The target is the hemerythrin HHE cation binding domain protein from Caenispirillum salinarum.

Target sequence: MSEPTILDDLKSDHEEIRLLAERLQETPDPEKRRVLFSDFKSLLIAHARAEDEVLYKPLKRTTSARLKALEGEEEHDVAEFLATRLKDDDDKGGDAWTARTQVIKEVLDHHMDEEETEIFQAARDIFGEDRLVAMGAQFRELKEDHLRRQV

Starting binder sequence: GLSKAEFFSRIFPLMLGMLDPTAPDREEGLRHLRILVRRAERAVAEDPDPSERSRRAARATRRRLEATERRFAAAQ

Predicted starting complex, target first:
Amino acid sequence: MSEPTILDDLKSDHEEIRLLAERLQETPDPEKRRVLFSDFKSLLIAHARAEDEVLYKPLKRTTSARLKALEGEEEHDVAEFLATRLKDDDDKGGDAWTARTQVIKEVLDHHMDEEETEIFQAARDIFGEDRLVAMGAQFRELKEDHLRRQV
Amino acid sequence: GLSKAEFFSRIFPLMLGMLDPTAPDREEGLRHLRILVRRAERAVAEDPDPSERSRRAARATRRRLEATERRFAAAQ
């Protein structure tokens, strides 16, 4: 098998983020929701920050991808803001909490779908395979650093 | 399904419901609402043949943002 690229790593994280968001919707117990949300938020933040540094930063230096990269970073900001507001909500078992997790899920689904088509294509067009593999290694290391700091 | 413009316009009221006009972070909340409106307007502008629903959604959401900003300013 070929070495994974950063795009493979991002898609793998997106699958996990989607799964956790679905589990939040399907789990009625408030204490289990609290634990699931902690895992979800930690992964989301570490993923977005590592992606901003490793992928979006070099894309922003290109004329062809700069606007889409800036838009993607804005969507990261929106998702992080929503996650922070939901973390502070102490009614994890209520209908309002469920509705708010649906908002986060919809924002993330939209963002990840656009990223997996538009940003991934821009990255393939701009970076060679060897660089995408190296960026994957950088992404994984930085994501793990962020995960450790959030504990 | 929903166009991009309709999607961002749908998220606006849901996000607004999470905000408190008297909270110390209210300006950060407004900044995020502005992002949603800009994205809805951008989606209409980038669409080669936007539907009337898409154009109406973006315009209505811009008007809601303006009213929200006035309301938040008045709450200061």
């Amino acid at each position: 098998m070929s070495e994974p690229t950063i795009l493979d790593d991002l898609k793998s994280d997106h699958e996990e983020i989607r799964l956790l968001a679905e589990r939040l919707q399907e789990t009625p117990d408030p204490e289990k929701r609290r634990v699931l949300f902690s895992d979800f938020k930690s992964l989301l933040i570490a993923h977005a920050r590592a992606e901003d540094e490793v992928l979006y930063k070099p894309l922003k230096r290109t004329t062809s991808a700069r606007l889409k990269a800036l838009e993607g970073e804005e969507e990261h900001d929106v998702a992080e803001f929503l996650a922070t507001r939901l973390k502070d909500d102490d009614d994890k078992g209520g209908d309002a909490w469920t509705a708010r997790t649906q908002v986060i899920k919809e924002v993330l689904d939209h963002h990840m779908d656009e990223e997996e088509t538009e940003i991934f294509q821009a990255a393939r067009d701009i970076f060679g395979e060897d660089r995408l593999v190296a960026m994957g290694a950088q992404f994984r290391e930085l994501k793990e650093d962020h995960l450790r700091r959030q504990v | 399904g929903l166009s991009k413009a309709e999607f961002f316009s749908r998220i606006f009221p849901l996000m607004l419901g999470m905000l408190d006009p008297t909270a110390p972070d209210r300006e950060e909340g407004l900044r995020h609402l502005r992002i949603l409106v800009r994205r809805a307007e951008r989606a209409v502008a980038e669409d080669p043949d936007p539907s009337e629903r898409s154009r109406r959604a973006a315009r209505a959401t811009r008007r809601r943002l303006e009213a929200t900003e006035r309301r938040f300013a008045a709450a200061q």

All structures and binding effects described here are computed rather than measured.

The first step combines D25G in the binder's loop with R31E in helix 2, and predicted binding is about unchanged. Asp25 loses its salt bridge to target Arg85, and Arg31 its bridge to target Asp77, suggesting that neither is essential. The starting design remains the running best.

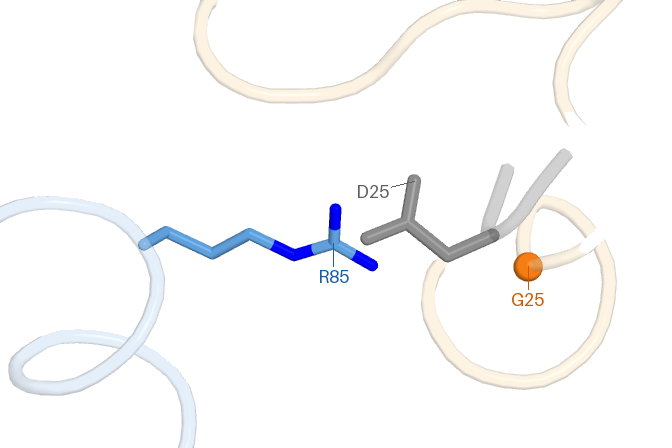
D25G beside target Arg85, with the old side chain in gray, the new residue in orange and the target in blue. Throughout, dashed lines are the polar contacts of just the one model drawn; the text counts only contacts that most of the models share.

Pairing D25R with E28G in helix 2 is predicted to impair binding. Asp25 originally pairs with target Arg85 and Glu28 rests against target Phe81, but the variant cannot be placed reliably. Repulsion between arginines or lost packing could be responsible, and neither mutation is kept.

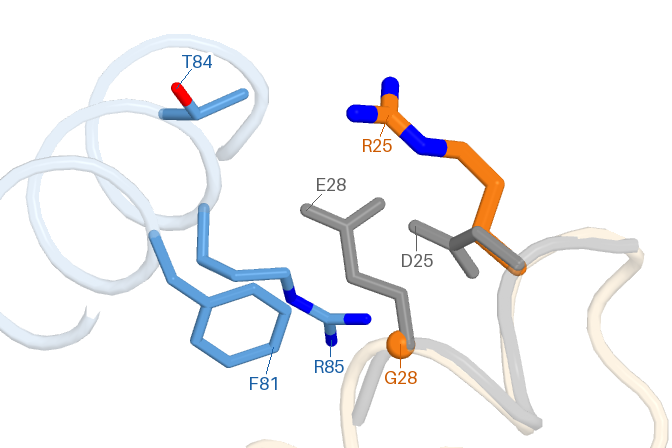
D25R and E28G with target Phe81, Thr84 and Arg85.

With the loop mutation L19Y, computed binding goes down. Leu19 lies against target Phe81, whereas the tyrosine variant has no dependable binding arrangement. A larger ring with a polar hydroxyl may fit this site poorly, and leucine stays.

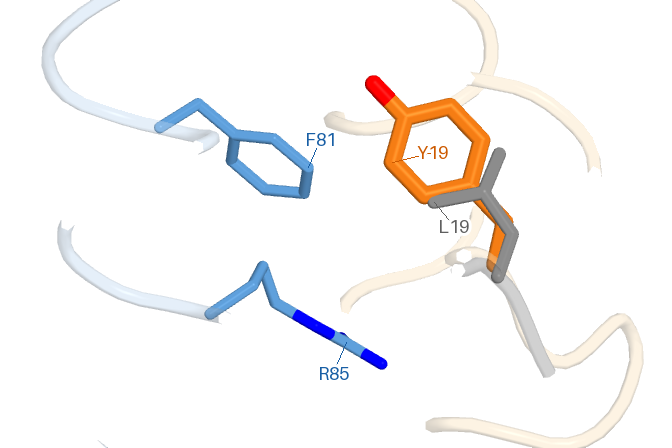
L19Y near target Phe81 and Arg85.

The next step, I11L in helix 1, performs about as well in silico as the running best. Both side chains contact target Val107, so the site appears to tolerate different hydrophobic branching. Ile11 is retained.

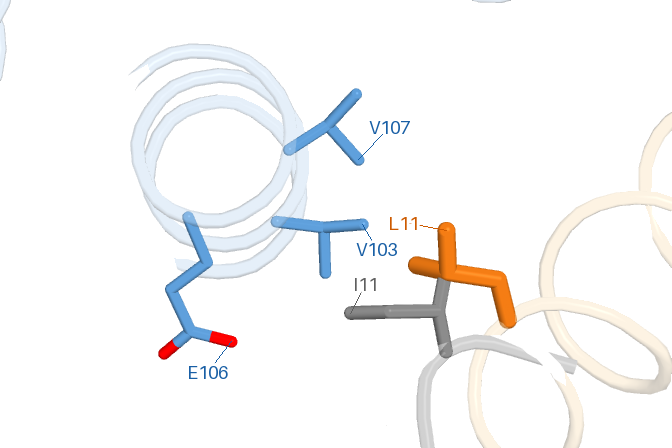
I11L with target Val103, Glu106 and Val107.

Back in the loop, L19R makes predicted binding far weaker and is discarded. The variant's position on the target is uncertain, so its contacts are unknown. Together with the tyrosine result, this suggests that target Phe81 favors a moderately sized, nonpolar neighbor here.

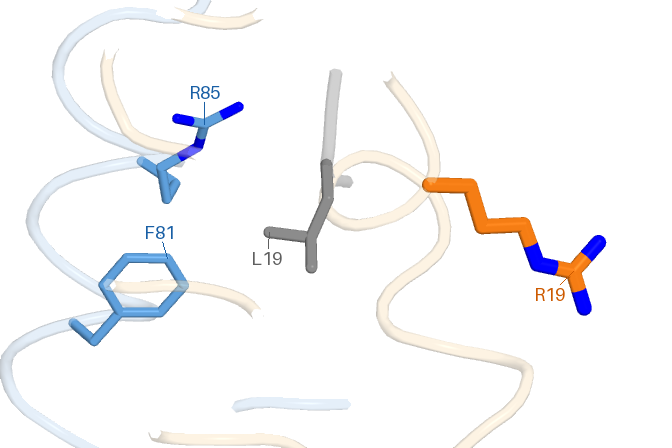
L19R overlaid on the earlier design's pose, with target Phe81 and Arg85.

The helix 1 mutation L14K is predicted to improve binding greatly. Lys14 preserves leucine's contact with target Val103 and adds a salt bridge to target Glu106. Lysine probably suits the site because its hydrocarbon stem covers the valine while its charged tip reaches the acid. Elsewhere, binder Phe8 gains contact with target Glu75 and binder Glu46 with target Leu67, while binder Arg39 loses its packing against Glu75. This design becomes the running best.

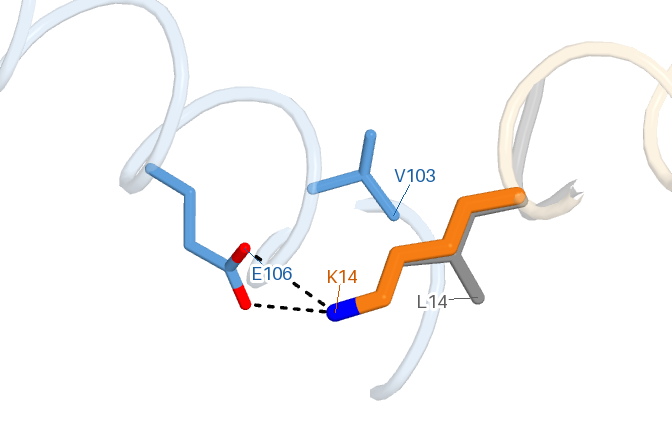
L14K with target Val103 and Glu106.

On this background, F7L in helix 1 sends computed binding sharply down. Phe7 lies against target Glu106 and His110, but leucine reaches only His110, and binder Lys4 also loses its salt bridge to target Glu118. The broad aromatic ring seems to cover a surface that leucine cannot, and Phe7 stays.

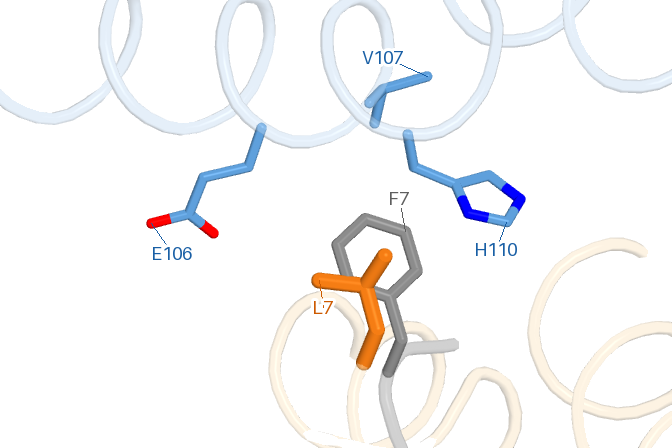
F7L with target Glu106, Val107 and His110.

At the same position, F7Y underperforms in silico, though less severely. Tyrosine keeps the contact with target His110 and replaces packing against target Glu106 with a hydrogen bond to its backbone. Neighboring contacts also rearrange. Both substitutions lose the Glu106 packing, which may explain why phenylalanine remains preferred.

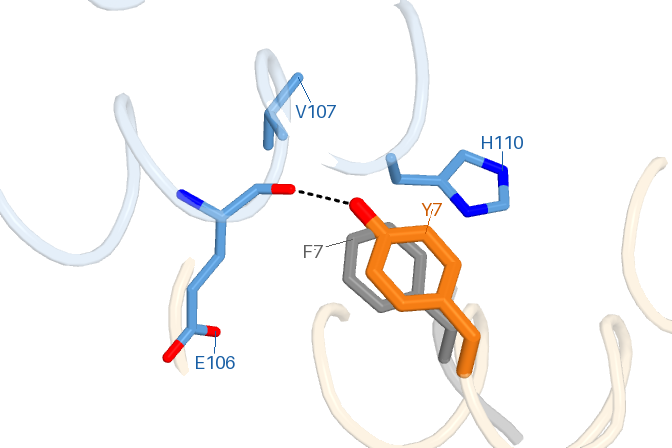
F7Y with target Glu106, Val107 and His110.

Further along helix 1, M15F gives much weaker predicted binding and is dropped. Met15 contacts target Phe81 and Leu82, and phenylalanine keeps both while adding target Val78. However, binder Phe8 and Glu46 lose their contacts with target Glu75 and Leu67. A rigid ring may disturb the seating of the helices where flexible methionine adapts.

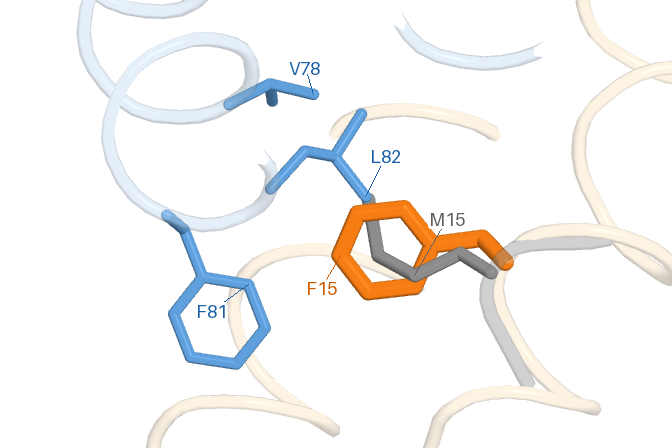
M15F with target Val78, Phe81 and Leu82.

Combining I11M in helix 1 with R39L in helix 2 leaves computed binding roughly level. Met11 retains target Val107 and also reaches Glu106. Leu39 still touches target Glu71 but gives up arginine's salt bridges to Glu71 and Glu75. The mutations may each be neutral or may offset one another, and neither is carried forward.

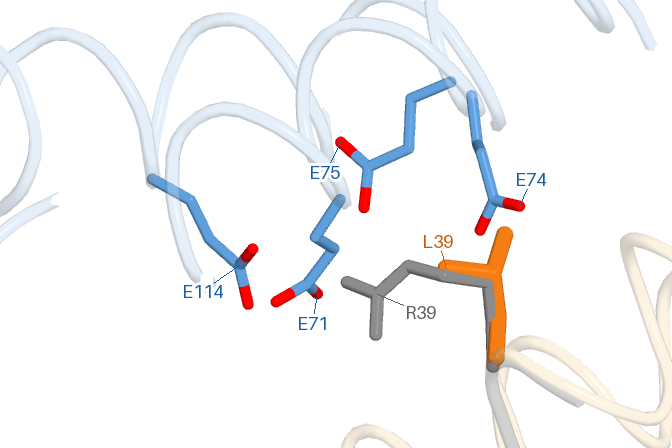
R39L with target Glu71, Glu74, Glu75 and Glu114.

Together, I35F and L36E in helix 2 are predicted to impair binding severely. Binder Ile35 and Leu36 both contact target Val78. Phe35 trades that contact for target Glu71, while Glu36 stays against the valine and brings negative charge near target Glu74 and Glu75. Repulsion and altered packing are both plausible causes, and the pair is rejected.

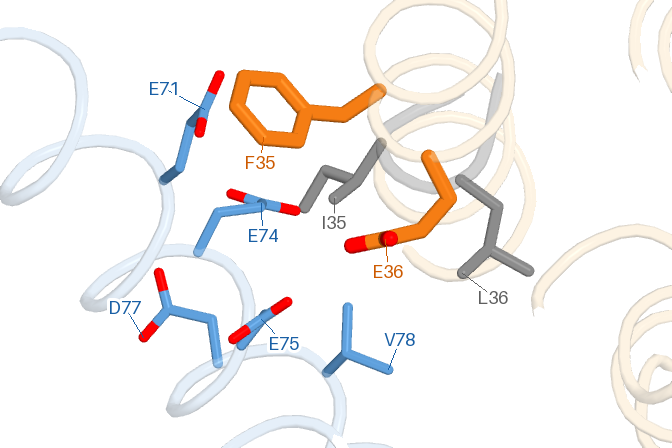
I35F and L36E with target Glu71, Glu74, Glu75, Asp77 and Val78.

The loop mutation D25M underperforms the running best in silico. Methionine lies against target Phe81 and Arg85 but cannot form aspartate's salt bridge to Arg85. Since glycine is tolerated in the first step, alongside R31E, the added bulk may matter more than the missing charge. Asp25 stays.

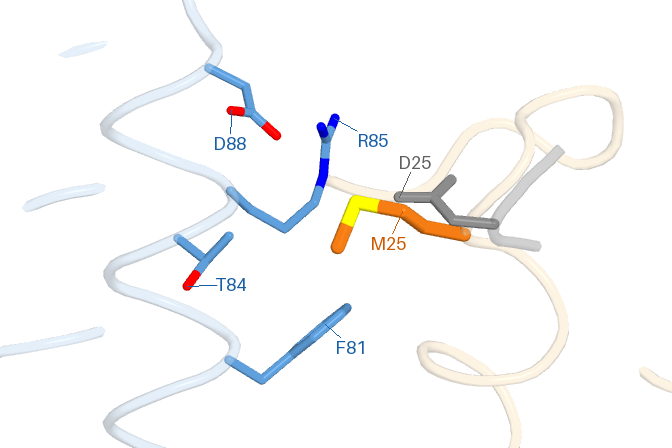
D25M with target Phe81, Thr84, Arg85 and Asp88.

Computed binding goes down steeply with M18E, at the end of helix 1. Met18 contacts target Leu82 and Arg100, and its backbone hydrogen-bonds to target Arg85. The variant yields no reliable placement and is set aside. Despite the nearby arginines, this site appears to need nonpolar packing more than negative charge.

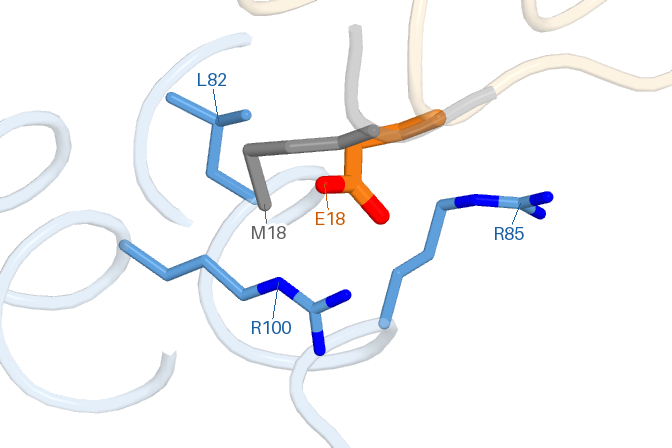
M18E with target Leu82, Arg85 and Arg100.

With H32S in helix 2, predicted binding is stronger. His32 hydrogen-bonds to the backbone of target Asp77 and rests against target Val78 and Phe81, two residues that serine only grazes. Meanwhile, binder Arg31 gains packing and a salt bridge with Asp77. The smaller side chain may let its neighbor settle against the target. H32S joins L14K in the running best.

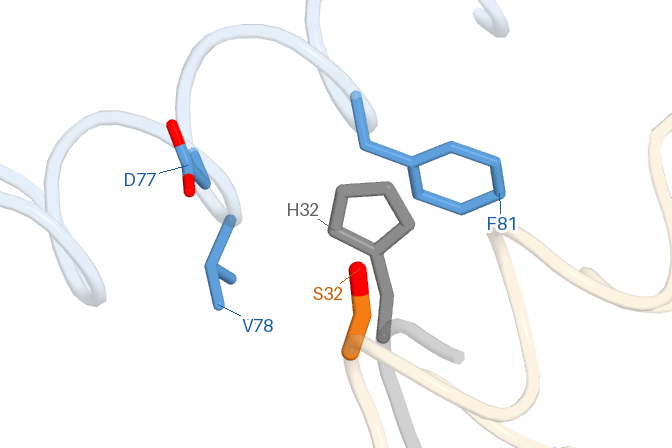
H32S with target Asp77, Val78 and Phe81.

The following step introduces A43G and A45E in helix 2 and outperforms the running best in silico. Neither position makes a lasting target contact before or after. Binder Lys4 loses its salt bridge to target Glu118, and binder Glu46 approaches that same acid, so the contacts do not explain the gain. Both mutations are carried forward, their separate contributions unknown.

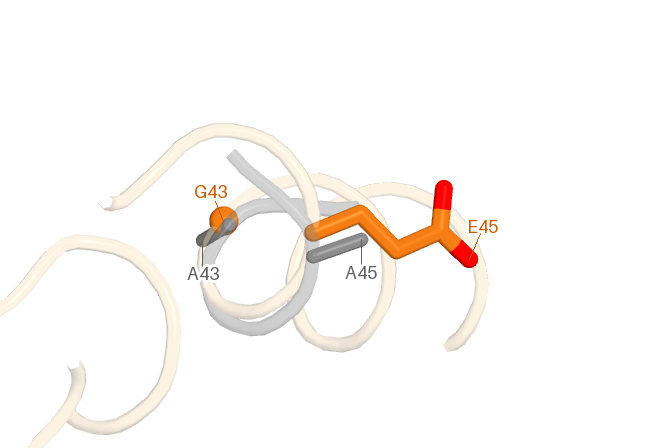
A43G and A45E, with no target residue near enough to draw.

Predicted binding is far weaker when S32D and R38I are combined in helix 2. Asp32 makes fuller contact with target Phe81 than serine does, Ile38 loses arginine's salt bridge to target Glu74, and the binder shifts on the target. Adding an acid and removing a base may both be unfavorable against this acidic face, but their effects cannot be separated. Neither is kept.

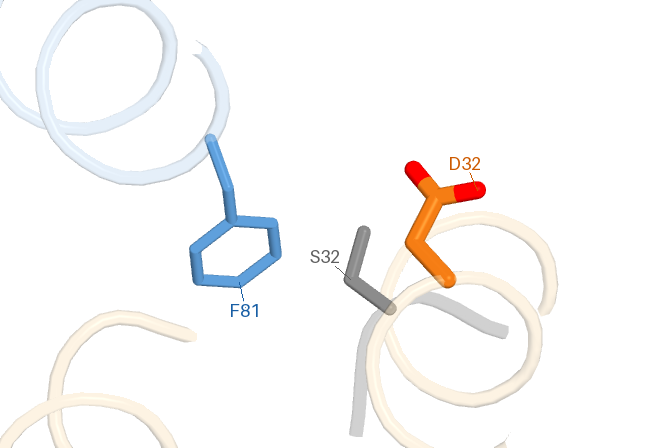
S32D beside target Phe81, with the previous binder overlaid on the new pose.

The loop mutation D20M is predicted to impair binding greatly and is not adopted. Both side chains only brush target Arg85, so local contacts offer little explanation. Elsewhere, binder Ile11 loses contact with target Val107, and binder Glu46 loses its salt bridge to target Lys68. An indirect effect through the loop's shape is possible.

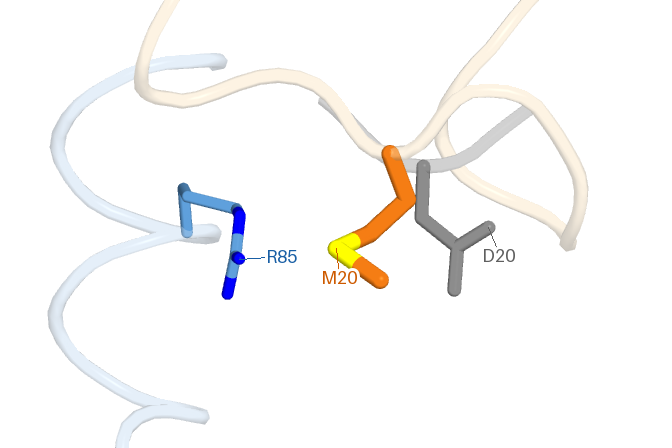
D20M beside target Arg85.

The best design overall carries L14K, H32S, A43G and A45E. Its predicted binding is far stronger than that of the starting design, and its interface is modelled with confidence.

Final binder sequence: GLSKAEFFSRIFPKMLGMLDPTAPDREEGLRSLRILVRRAERGVEEDPDPSERSRRAARATRRRLEATERRFAAAQ

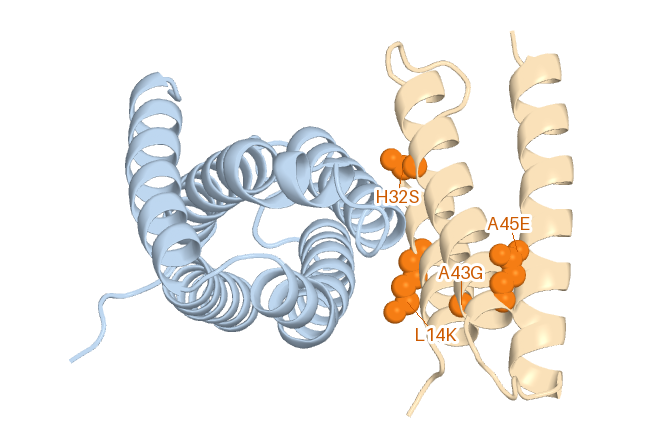
The final complex, with the target in pale blue, the binder in pale orange and side chains that differ from the start as orange spheres.

Against this target, the predictions favor a nonpolar center bordered by positive charges. Binder Phe7 supplies an aromatic ring for target Glu106 and His110, and position 11 accepts isoleucine or leucine against target Val107. Flexible methionines at binder positions 15 and 18 cover target Leu82, while binder Leu19 meets target Phe81 and binder Ile35 meets target Val78. At the border, the clearest preference is for lysine at position 14, which combines packing against target Val103 with a salt bridge to Glu106. Binder Arg10, Arg31, Arg38, Arg39 and Arg42 also pair with target acids, although not every bridge appears necessary. Small, neutral serine is favored at position 32, as are the loop's Asp20 and, for unexplained reasons, the Gly43 and Glu45 pair.

The predictions disfavor charged replacements at binder positions 18 and 19, aromatic rings at 15 and 19, leucine or tyrosine at 7, and methionine at 20 or 25. On the less direct evidence of paired mutations, they also discourage acids at binder positions 32 and 36, which face the target's acidic helix.